User: The target is a GrpB family protein from Ensifer sesbaniae.

Target sequence: MPAIGWNRINVAHRAGRYDPCWPSLFEERAMAVTTLLFPFVSEIHHIGSTAVPGLAAKPKIDIDVVVSDQRMVPELSARLRSAGYTFHGDPYACNLWTFTADTRPCGTRLYLCETGNAAHAARLLFPDALREHQGLARHYDTLKRRLAREAKGDWDIYTNGKRGFINEVLGTGGNEKGAPLSPAGPSEEL

Starting binder: MSEEEKEIRKEFKEINKQAAEIVEKLESGKLSDEESVKYLIELLKLQIEHEILQDKREEAVAKEKQ

In silico complex, binder last:
């Protein structure tokens, strides 16, 4: 285990080994956020890869906050900024107002959205699906680990390798839960 | 916003649209277990594409700050 290392959690936010402290970090940060934004929080959720036990992930706690009224976003944004969050707008074009904080031991990325946001719905389904279907989680985990090992500073190769590998690994369609894809497909050795 | 960022934003919009369509089907309550797994696999593909596109956006934004 240590000899395999690559637990370089701090380096450029590359995916690393699952940290069992992530659920507790989420709970602590979610409590602080719910208090800060009271009474405008309808729901608060742990999302992203860190919400899936055992899954390799970049060490950031991703949090979705559902507010009941989008008109409150400017006020809630002001509270978040006063608490040390940086505002990034809606970088993904899906009405997820994005904030980051340099919390320790790993950062927080927080998203404000309104009830019924479709991107939020997808972000809830993703960790639920991986928790329910271990075969899917293993395929996703395998891909992330390979990409973390193969990145050597050549960004174009890294980006193109991820897309080509994704298509090959997931191209089986109708994949049975629990069934592994080939862990060492030919494209991985290029 | 640069032309590269505008193109990346269009790619996000397409990914978002496809993900929303899948979510609608998964939440319909009308899918068999096999159909649900098929759509979950497609959602996983979209999530990976989204992560790749996030990296591309971060690189484009960093270039503009030079």
């Amino acid at each position: 285990m240590p000899a395999i290392g690559w637990n370089r959690i701090n380096v450029a936010h590359r995916a690393g080994r699952y940290d069992p402290c992530w659920p507790s970090l989420f709970e602590e940060r979610a409590m602080a956020v719910t208090t800060l934004l009271f009474p405008f929080v309808s729901e608060i959720h742990h999302i992203g890869s860190t919400a899936v036990p055992g899954l390799a992930a970049k060490p950031k706690i991703d949090i979705d906050v559902v507010v009941s009224d989008q008109r409150m976003v400017p006020e809630l944004s002001a509270r978040l900024r006063s608490a040390g969050y940086t505002f990034h707008g809606d970088p993904y074009a899906c009405n997820l107002w994005t904030f980051t904080a340099d919390t320790r031991p790993c950062g927080t990325r927080l998203y404000l959205c309104e009830t019924g946001n479709a991107a939020h719905a997808a972000r809830l389904l993703f960790p639920d699906a991986l928790r329910e279907h271990q075969g899917l989680a293993r395929h996703y985990d395998t891909l992330k680990r390979r990409l973390a090992r193969e990145a050597k500073g050549d960004w174009d190769i890294y980006t193109n390798g991820k897309r080509g590998f994704i298509n090959e690994v997931l191209g089986t369609g109708g994949n049975e839960k629990g069934a592994p894809l080939s862990p060492a497909g030919p494209s991985e050795e290029l | 916003m640069s032309e590269e960022e505008k193109e990346i934003r269009k790619e996000f919009k397409e990914i978002n649209k496809q993900a929303a369509e899948i979510v609608e089907k998964l939440e319909s309550g009308k899918l068999s277990d096999e159909e649900s797994v098929k759509y979950l696999i497609e959602l996983l593909k979209l999530q990976i594409e989204h992560e790749i596109l996030q990296d591309k956006r971060e690189e484009a934004v960093a270039k503009e700050k030079q």

Expert: All structures and effects on binding described here are computed predictions, not laboratory measurements.

User: What is the expected affinity change for the binder's Val37Pro + Ile41Leu + Ile52Lys variant?

Expert: A large predicted decrease, so the starting design remains the baseline. Ile52 lies against the target's Lys162 and Arg163, whereas Lys52 finds no lasting partner, perhaps repelled by their positive charges. The binder shifts, bringing Leu41 onto the target's Thr159 and Ile166. Pro37 may also strain the binder's second helix, but the three effects cannot be separated.

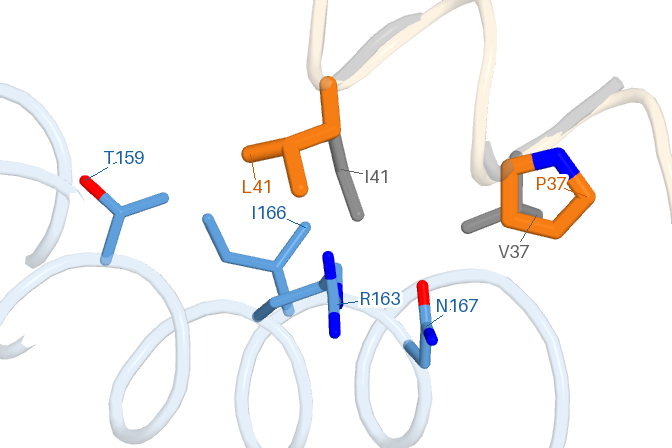
Ile41Leu and Val37Pro near the target's Thr159, Arg163, Ile166 and Asn167, with old side chains gray, new ones orange and target residues blue. The close-ups each come from a single predicted structure, whose polar contacts are dashed; only those that persist from model to model count as bonds in the text.

User: Is predicted binding lower or higher after Leu44Ile?

Expert: Higher, and this becomes the baseline. Leu44 sits against the target's Phe126, Tyr140 and Leu170. Ile44 keeps both aromatic partners and trades Leu170 for Leu136 as the binder repositions. The side chains are equally large and similarly hydrophobic, so shape probably accounts for the gain.

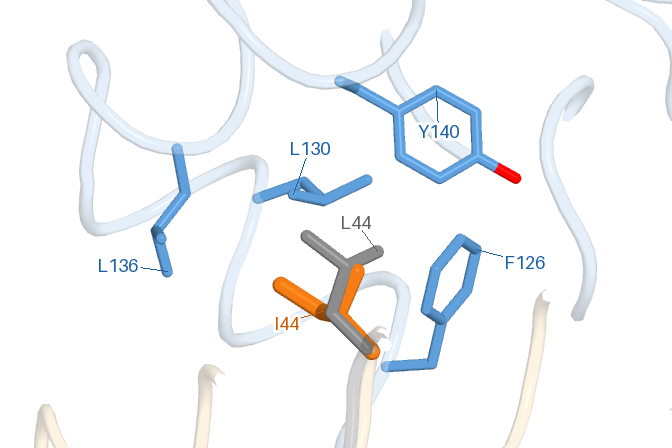
Leu44Ile with the target's Phe126, Leu130, Leu136 and Tyr140.

User: Does Arg9Pro + Asp33Asn + Asp55Tyr reduce binding in the model?

Expert: Yes, sharply, and no reliable bound arrangement emerges. In the baseline, Arg9 hydrogen-bonds to the backbone of the target's Asp90 and rests on Ala93, while Asp33 and Asp55 only graze the target's Leu170 and Lys58, respectively. Proline cannot make that bond and may disrupt the binder's first helix, making it a plausible but unproven cause.

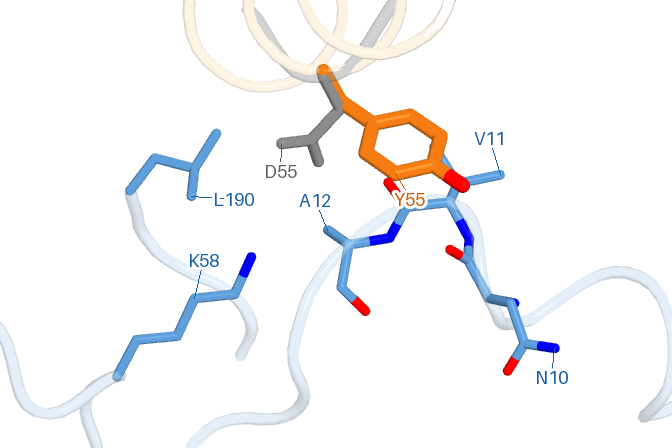
Asp55Tyr laid onto the baseline's pose, near the target's Asn10, Val11, Ala12, Lys58 and Leu190.

User: What affinity change is expected for Glu59Arg?

Expert: A predicted decrease, so it is not kept. Glu59, late in the second helix, has no stable partner, while Arg59 reaches the target's Trp155 and forms a salt bridge with Asp156. However, the binder moves: its Val37 leaves the target's Val169 and Leu170, and its Ile41 leaves Phe165. Those losses may outweigh the new contacts.

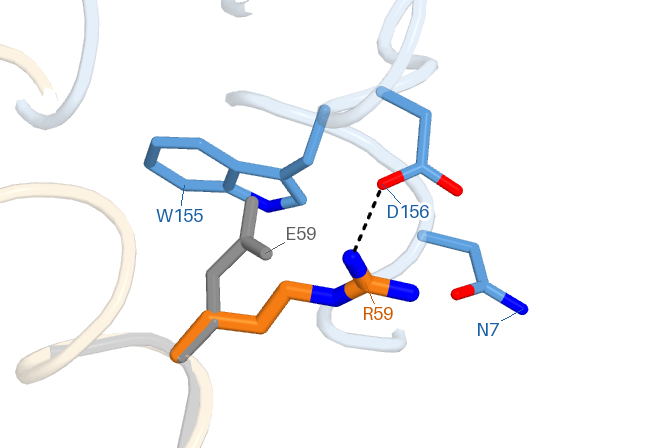
Glu59Arg with the target's Asn7, Trp155 and Asp156.

User: Is modelled binding lower or higher after Phe12Trp?

Expert: Much lower. Both rings meet the target's Tyr92, but with tryptophan the binder shifts. Its Lys13 and Asn16 lose their hold on the target's Ala93, and its Gln54 comes off Tyr92, although Asn16 gains Cys94. The larger ring seems to unsettle its neighbors' fit against this target loop.

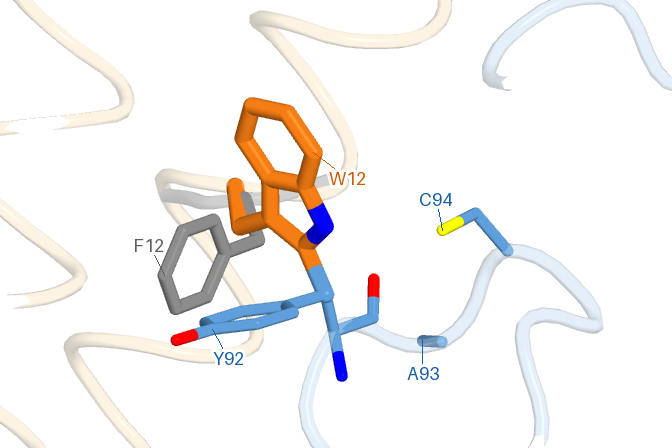
Phe12Trp beside the target's Tyr92, Ala93 and Cys94.

User: Does Leu40Gln + Ile52Met + Glu59Arg reduce predicted binding?

Expert: No, it increases it, and all three mutations enter the baseline. Gln40 keeps leucine's contact with the target's Ala129 and adds a hydrogen bond to His133. As the binder resettles, position 52 moves from the target's Ala148 to Thr159, Lys162 and Arg163, whose carbon-rich stems could suit a flexible methionine. Arg59 lies on the target's Trp155. Since Glu59Arg alone is unfavorable, the gain probably depends on one or both of its companions.

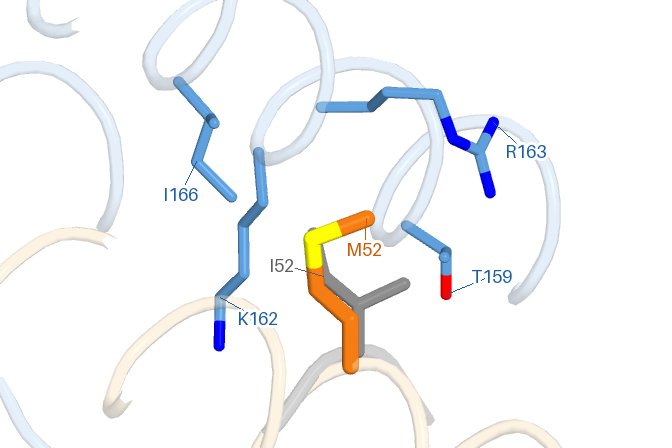
Ile52Met with the target's Thr159, Lys162, Arg163 and Ile166.

User: What is the expected affinity change for Val37His + Glu49Gln + Arg57Tyr?

Expert: A predicted decrease, leaving the baseline as it is. Each new side chain keeps its predecessor's partner on the target: His37 meets His133, Gln49 brushes Ile166, and Tyr57 rests on Pro91. The binder's Gln54 even gains a hydrogen bond to the target's Tyr92, so the contacts do not explain the drop.

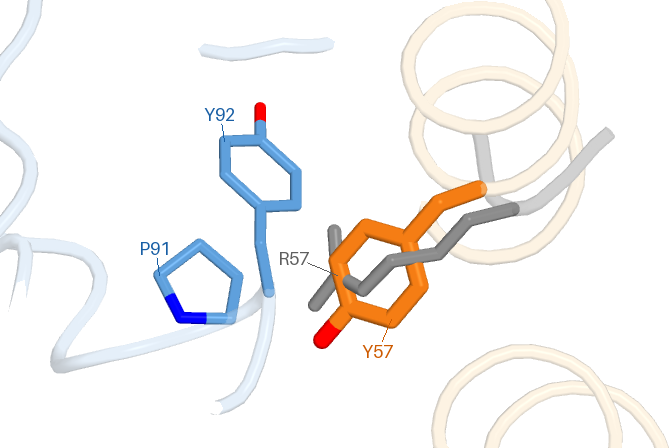
Arg57Tyr beside the target's Pro91 and Tyr92.

User: Is predicted binding lower or higher after Val37His + Gln47Met + His50Trp?

Expert: Higher, making this the new baseline. Gln47 touches only the target's Phe126, while Met47 also reaches Ala122 and Arg123, plausibly a better match for this largely nonpolar helix face. Trp50 offers the target's Tyr92 a broader ring than histidine does, and His37 stays on His133. The binder's Gln54 gains a hydrogen bond to Tyr92, though its Glu51 loses a salt bridge to the target's Lys162. No single mutation can take the credit.

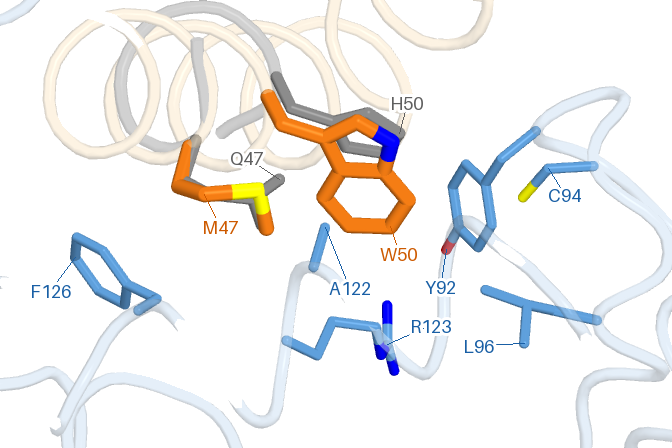
Gln47Met and His50Trp with the target's Tyr92, Cys94, Leu96, Ala122, Arg123 and Phe126.

User: Does Asn16Asp + Ile44Trp + Met52Gln reduce binding in the model?

Expert: Yes, greatly, and the binder can no longer be placed with confidence. In the baseline, Asn16 hydrogen-bonds to the backbone of the target's Tyr92 and Ala93, and aspartate lacks its amide donor. Ile44 nestles among the target's Phe126, Ala129, Leu130 and His133, where tryptophan may be too bulky. Gln52 also puts a polar group against the target's Lys162 and Arg163 stems, if it sits as methionine does. Any of these could contribute.

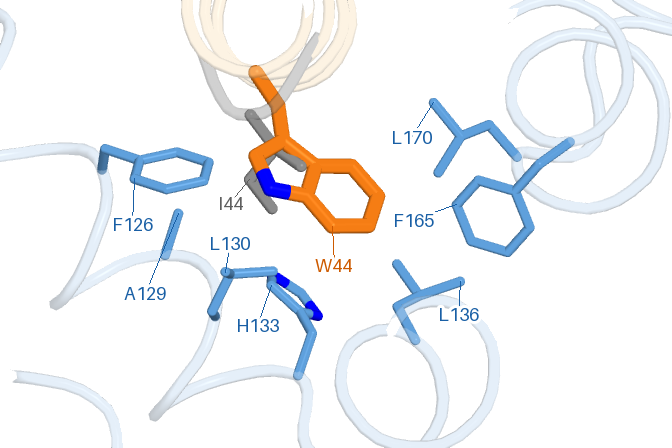
Ile44Trp with the target's Phe126, Ala129, Leu130, His133, Leu136, Phe165 and Leu170.

User: What affinity change is expected for Phe12Met + Ile48Ala + Glu58Gln?

Expert: A large predicted decrease. Ile48 spans the target's Tyr140 and Ile166, but the short Ala48 reaches only Tyr140. Gln58 gives up glutamate's salt bridge with the target's Arg109 for a hydrogen bond to its Lys58. Met12 still meets the target's Tyr92, yet the binder's Arg9 and Asn16 lose their backbone bonds to Asp90 and Tyr92, with Arg9 moving to Pro91. The cost may be spread across these sites.

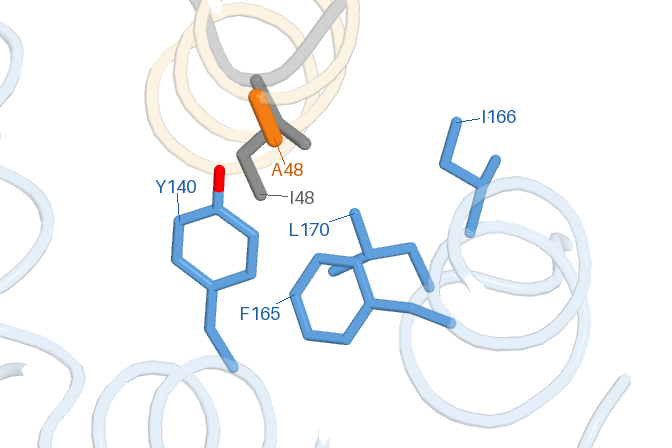
Ile48Ala with the target's Tyr140, Phe165, Ile166 and Leu170.

User: Is modelled binding lower or higher after Phe12Val?

Expert: Lower. Valine still touches the target's Tyr92, but the binder's Lys13 leaves Ala93, and its Asn16 loses both the Tyr92 backbone bond and its contact with Cys94. With a larger and a smaller replacement each faring worse, phenylalanine seems well sized to seat the first helix against this loop.

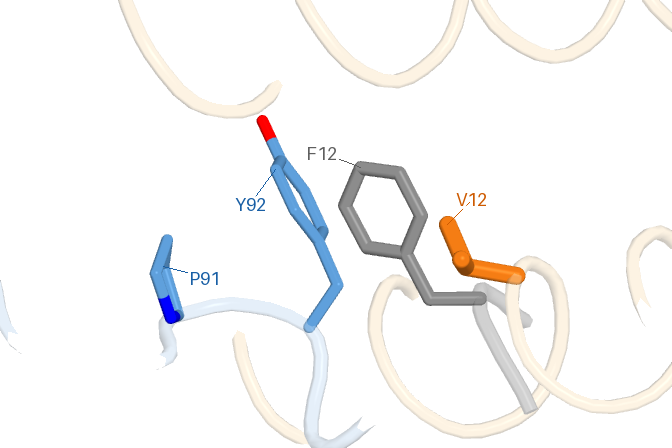
Phe12Val beside the target's Pro91 and Tyr92.

User: Does Met52Leu reduce predicted binding?

Expert: No, binding holds in the model, and the baseline keeps methionine. Leucine stays on the target's Lys162 but no longer reaches Arg163. That suggests either nonpolar side chain covers this spot adequately, and that the Arg163 contact is dispensable.

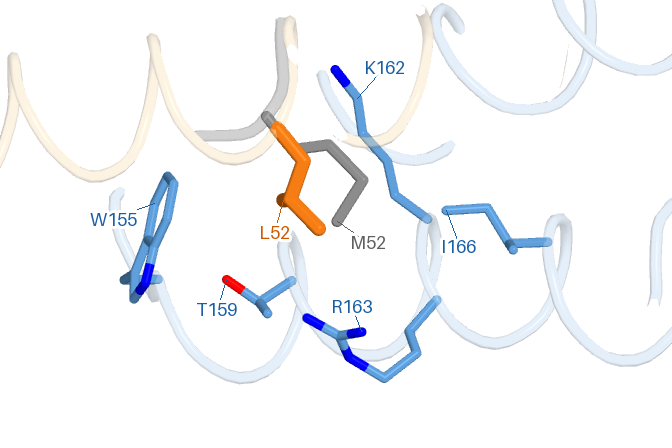
Met52Leu with the target's Trp155, Thr159, Lys162, Arg163 and Ile166.

User: What is the expected affinity change for Ala20Trp?

Expert: A predicted decrease. Ala20, in the first helix, only skims the target's Ala118, whereas tryptophan presses against it. The added contact does not explain the decline, though so large a ring may be awkward to accommodate here.

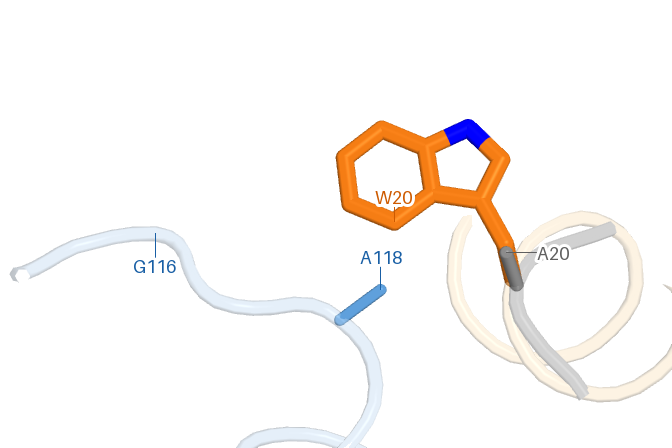
Ala20Trp near the target's Gly116 and Ala118.

User: Is predicted binding lower or higher after Ile44Phe + Asp55Arg + Arg59Lys?

Expert: Far lower. Asp55 forms a salt bridge with the target's Lys58, and Arg55 puts a positive charge beside that lysine, a likely penalty. Phe44 keeps the target's Phe126 and Leu130 but trades Ala129 and His133 for Tyr140, Phe165 and Leu170. Lys59 leaves the target's Trp155 and only grazes Asp156, while the binder's Glu51 loses its hydrogen bond to the target's Ser49. The charge reversal need not be the whole cause.

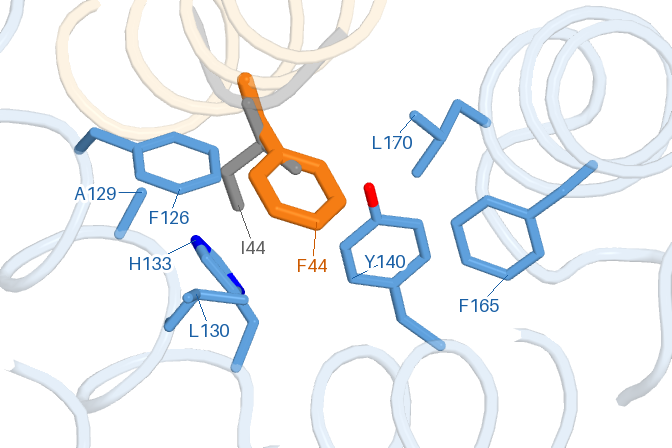
Ile44Phe with the target's Phe126, Ala129, Leu130, His133, Tyr140, Phe165 and Leu170.

User: Does Gln18Lys + Ile41His + Glu49Gln reduce modelled binding?

Expert: No, it stays about level, and the baseline stands. Position 18 has no regular partner before or after. His41 keeps isoleucine's contact with the target's His133 and adds Leu170, and Gln49 settles more closely on Ile166. Hydrogen bonding to His133 passes from the binder's Gln40 to its His37, which may amount to an even exchange.

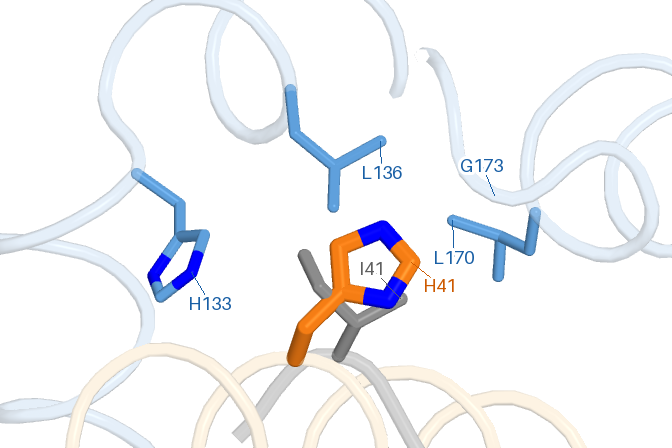
Ile41His with the target's His133, Leu136, Leu170 and Gly173.

User: What affinity change is expected for Gln18Lys alone?

Expert: None to speak of in the prediction, so it is not adopted. Neither side chain engages the target steadily from this spot on the first helix, which probably leaves the added charge facing solvent.

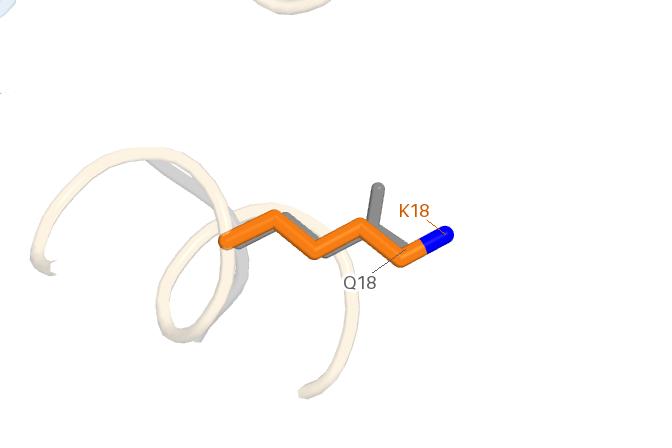
Gln18Lys, with no target residue close enough to be drawn.

User: Is predicted binding lower or higher after Phe12Tyr + Asn16Met + Ile44Val?

Expert: Much lower. Met16 touches the target's Cys94 and Ala119 but cannot make asparagine's hydrogen bonds to the Tyr92 and Ala93 backbone. Tyr12 stays on the target's Tyr92, while the binder's Gln54 loses it altogether. The smaller Val44 keeps the target's Phe126 and Leu130, exchanging Ala129 and His133 for Leu136. A looser grip on the loop is a reasonable explanation, though no mutation is isolated.

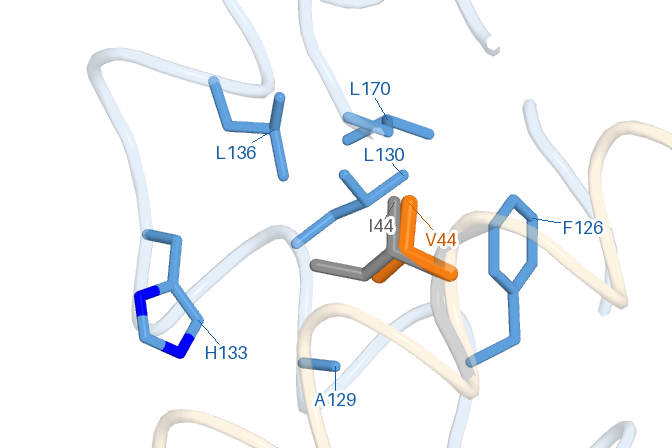
Ile44Val with the target's Phe126, Ala129, Leu130, His133, Leu136 and Leu170.

User: Which design is best overall?

Expert: The baseline carrying Val37His + Leu40Gln + Leu44Ile + Gln47Met + His50Trp + Ile52Met + Glu59Arg. It is predicted to bind far better than the starting design, with a confidently modelled interface.

Final binder: MSEEEKEIRKEFKEINKQAAEIVEKLESGKLSDEESHKYQIELIKLMIEWEMLQDKRERAVAKEKQ

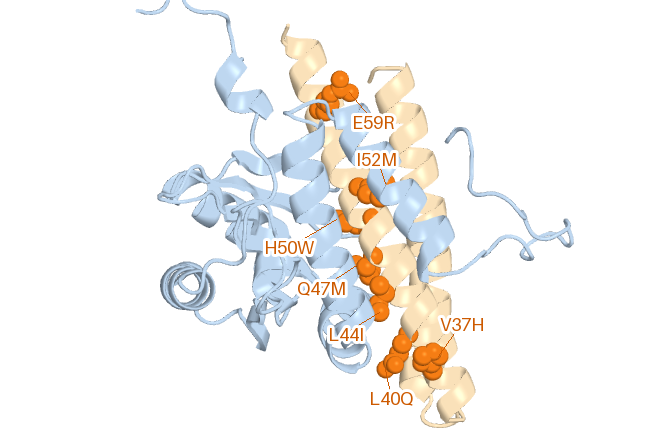
The final complex, with the target pale blue, the binder pale orange and the side chains that differ from the start as orange spheres.

User: What does this target want from a binder?

Expert: At the target's loop from Asp90 to Cys94, the predictions favor aromatic packing supported by hydrogen bonds. The binder's Phe12 and Trp50 meet Tyr92, its Arg9 and Asn16 bond to the loop's backbone, and its Gln54 bonds to Tyr92 and the target's Arg109 and Tyr111.

Along the target's helices, they favor medium-sized nonpolar side chains: binder Ile44 and Met47 around Phe126, Val23 and Leu43 by Ala122 and Leu125, Ile48 against Tyr140 and Ile166, and methionine or leucine at 52 against Lys162. Ile44 is the only gain shown by a mutation on its own. Polar residues suit the edge, with binder Gln40 and His37 at the target's His133. The binder's acidic Asp55 and Glu58 pair with the target's Lys58 and Arg109, respectively.

The predictions argue against tryptophan or valine at binder position 12 and tryptophan at 20. Less certainly, since these changes come in combinations, they disfavor helix prolines, replacing Asn16, aromatic residues or valine at 44, alanine at 48, and positive charge at 52 or 55.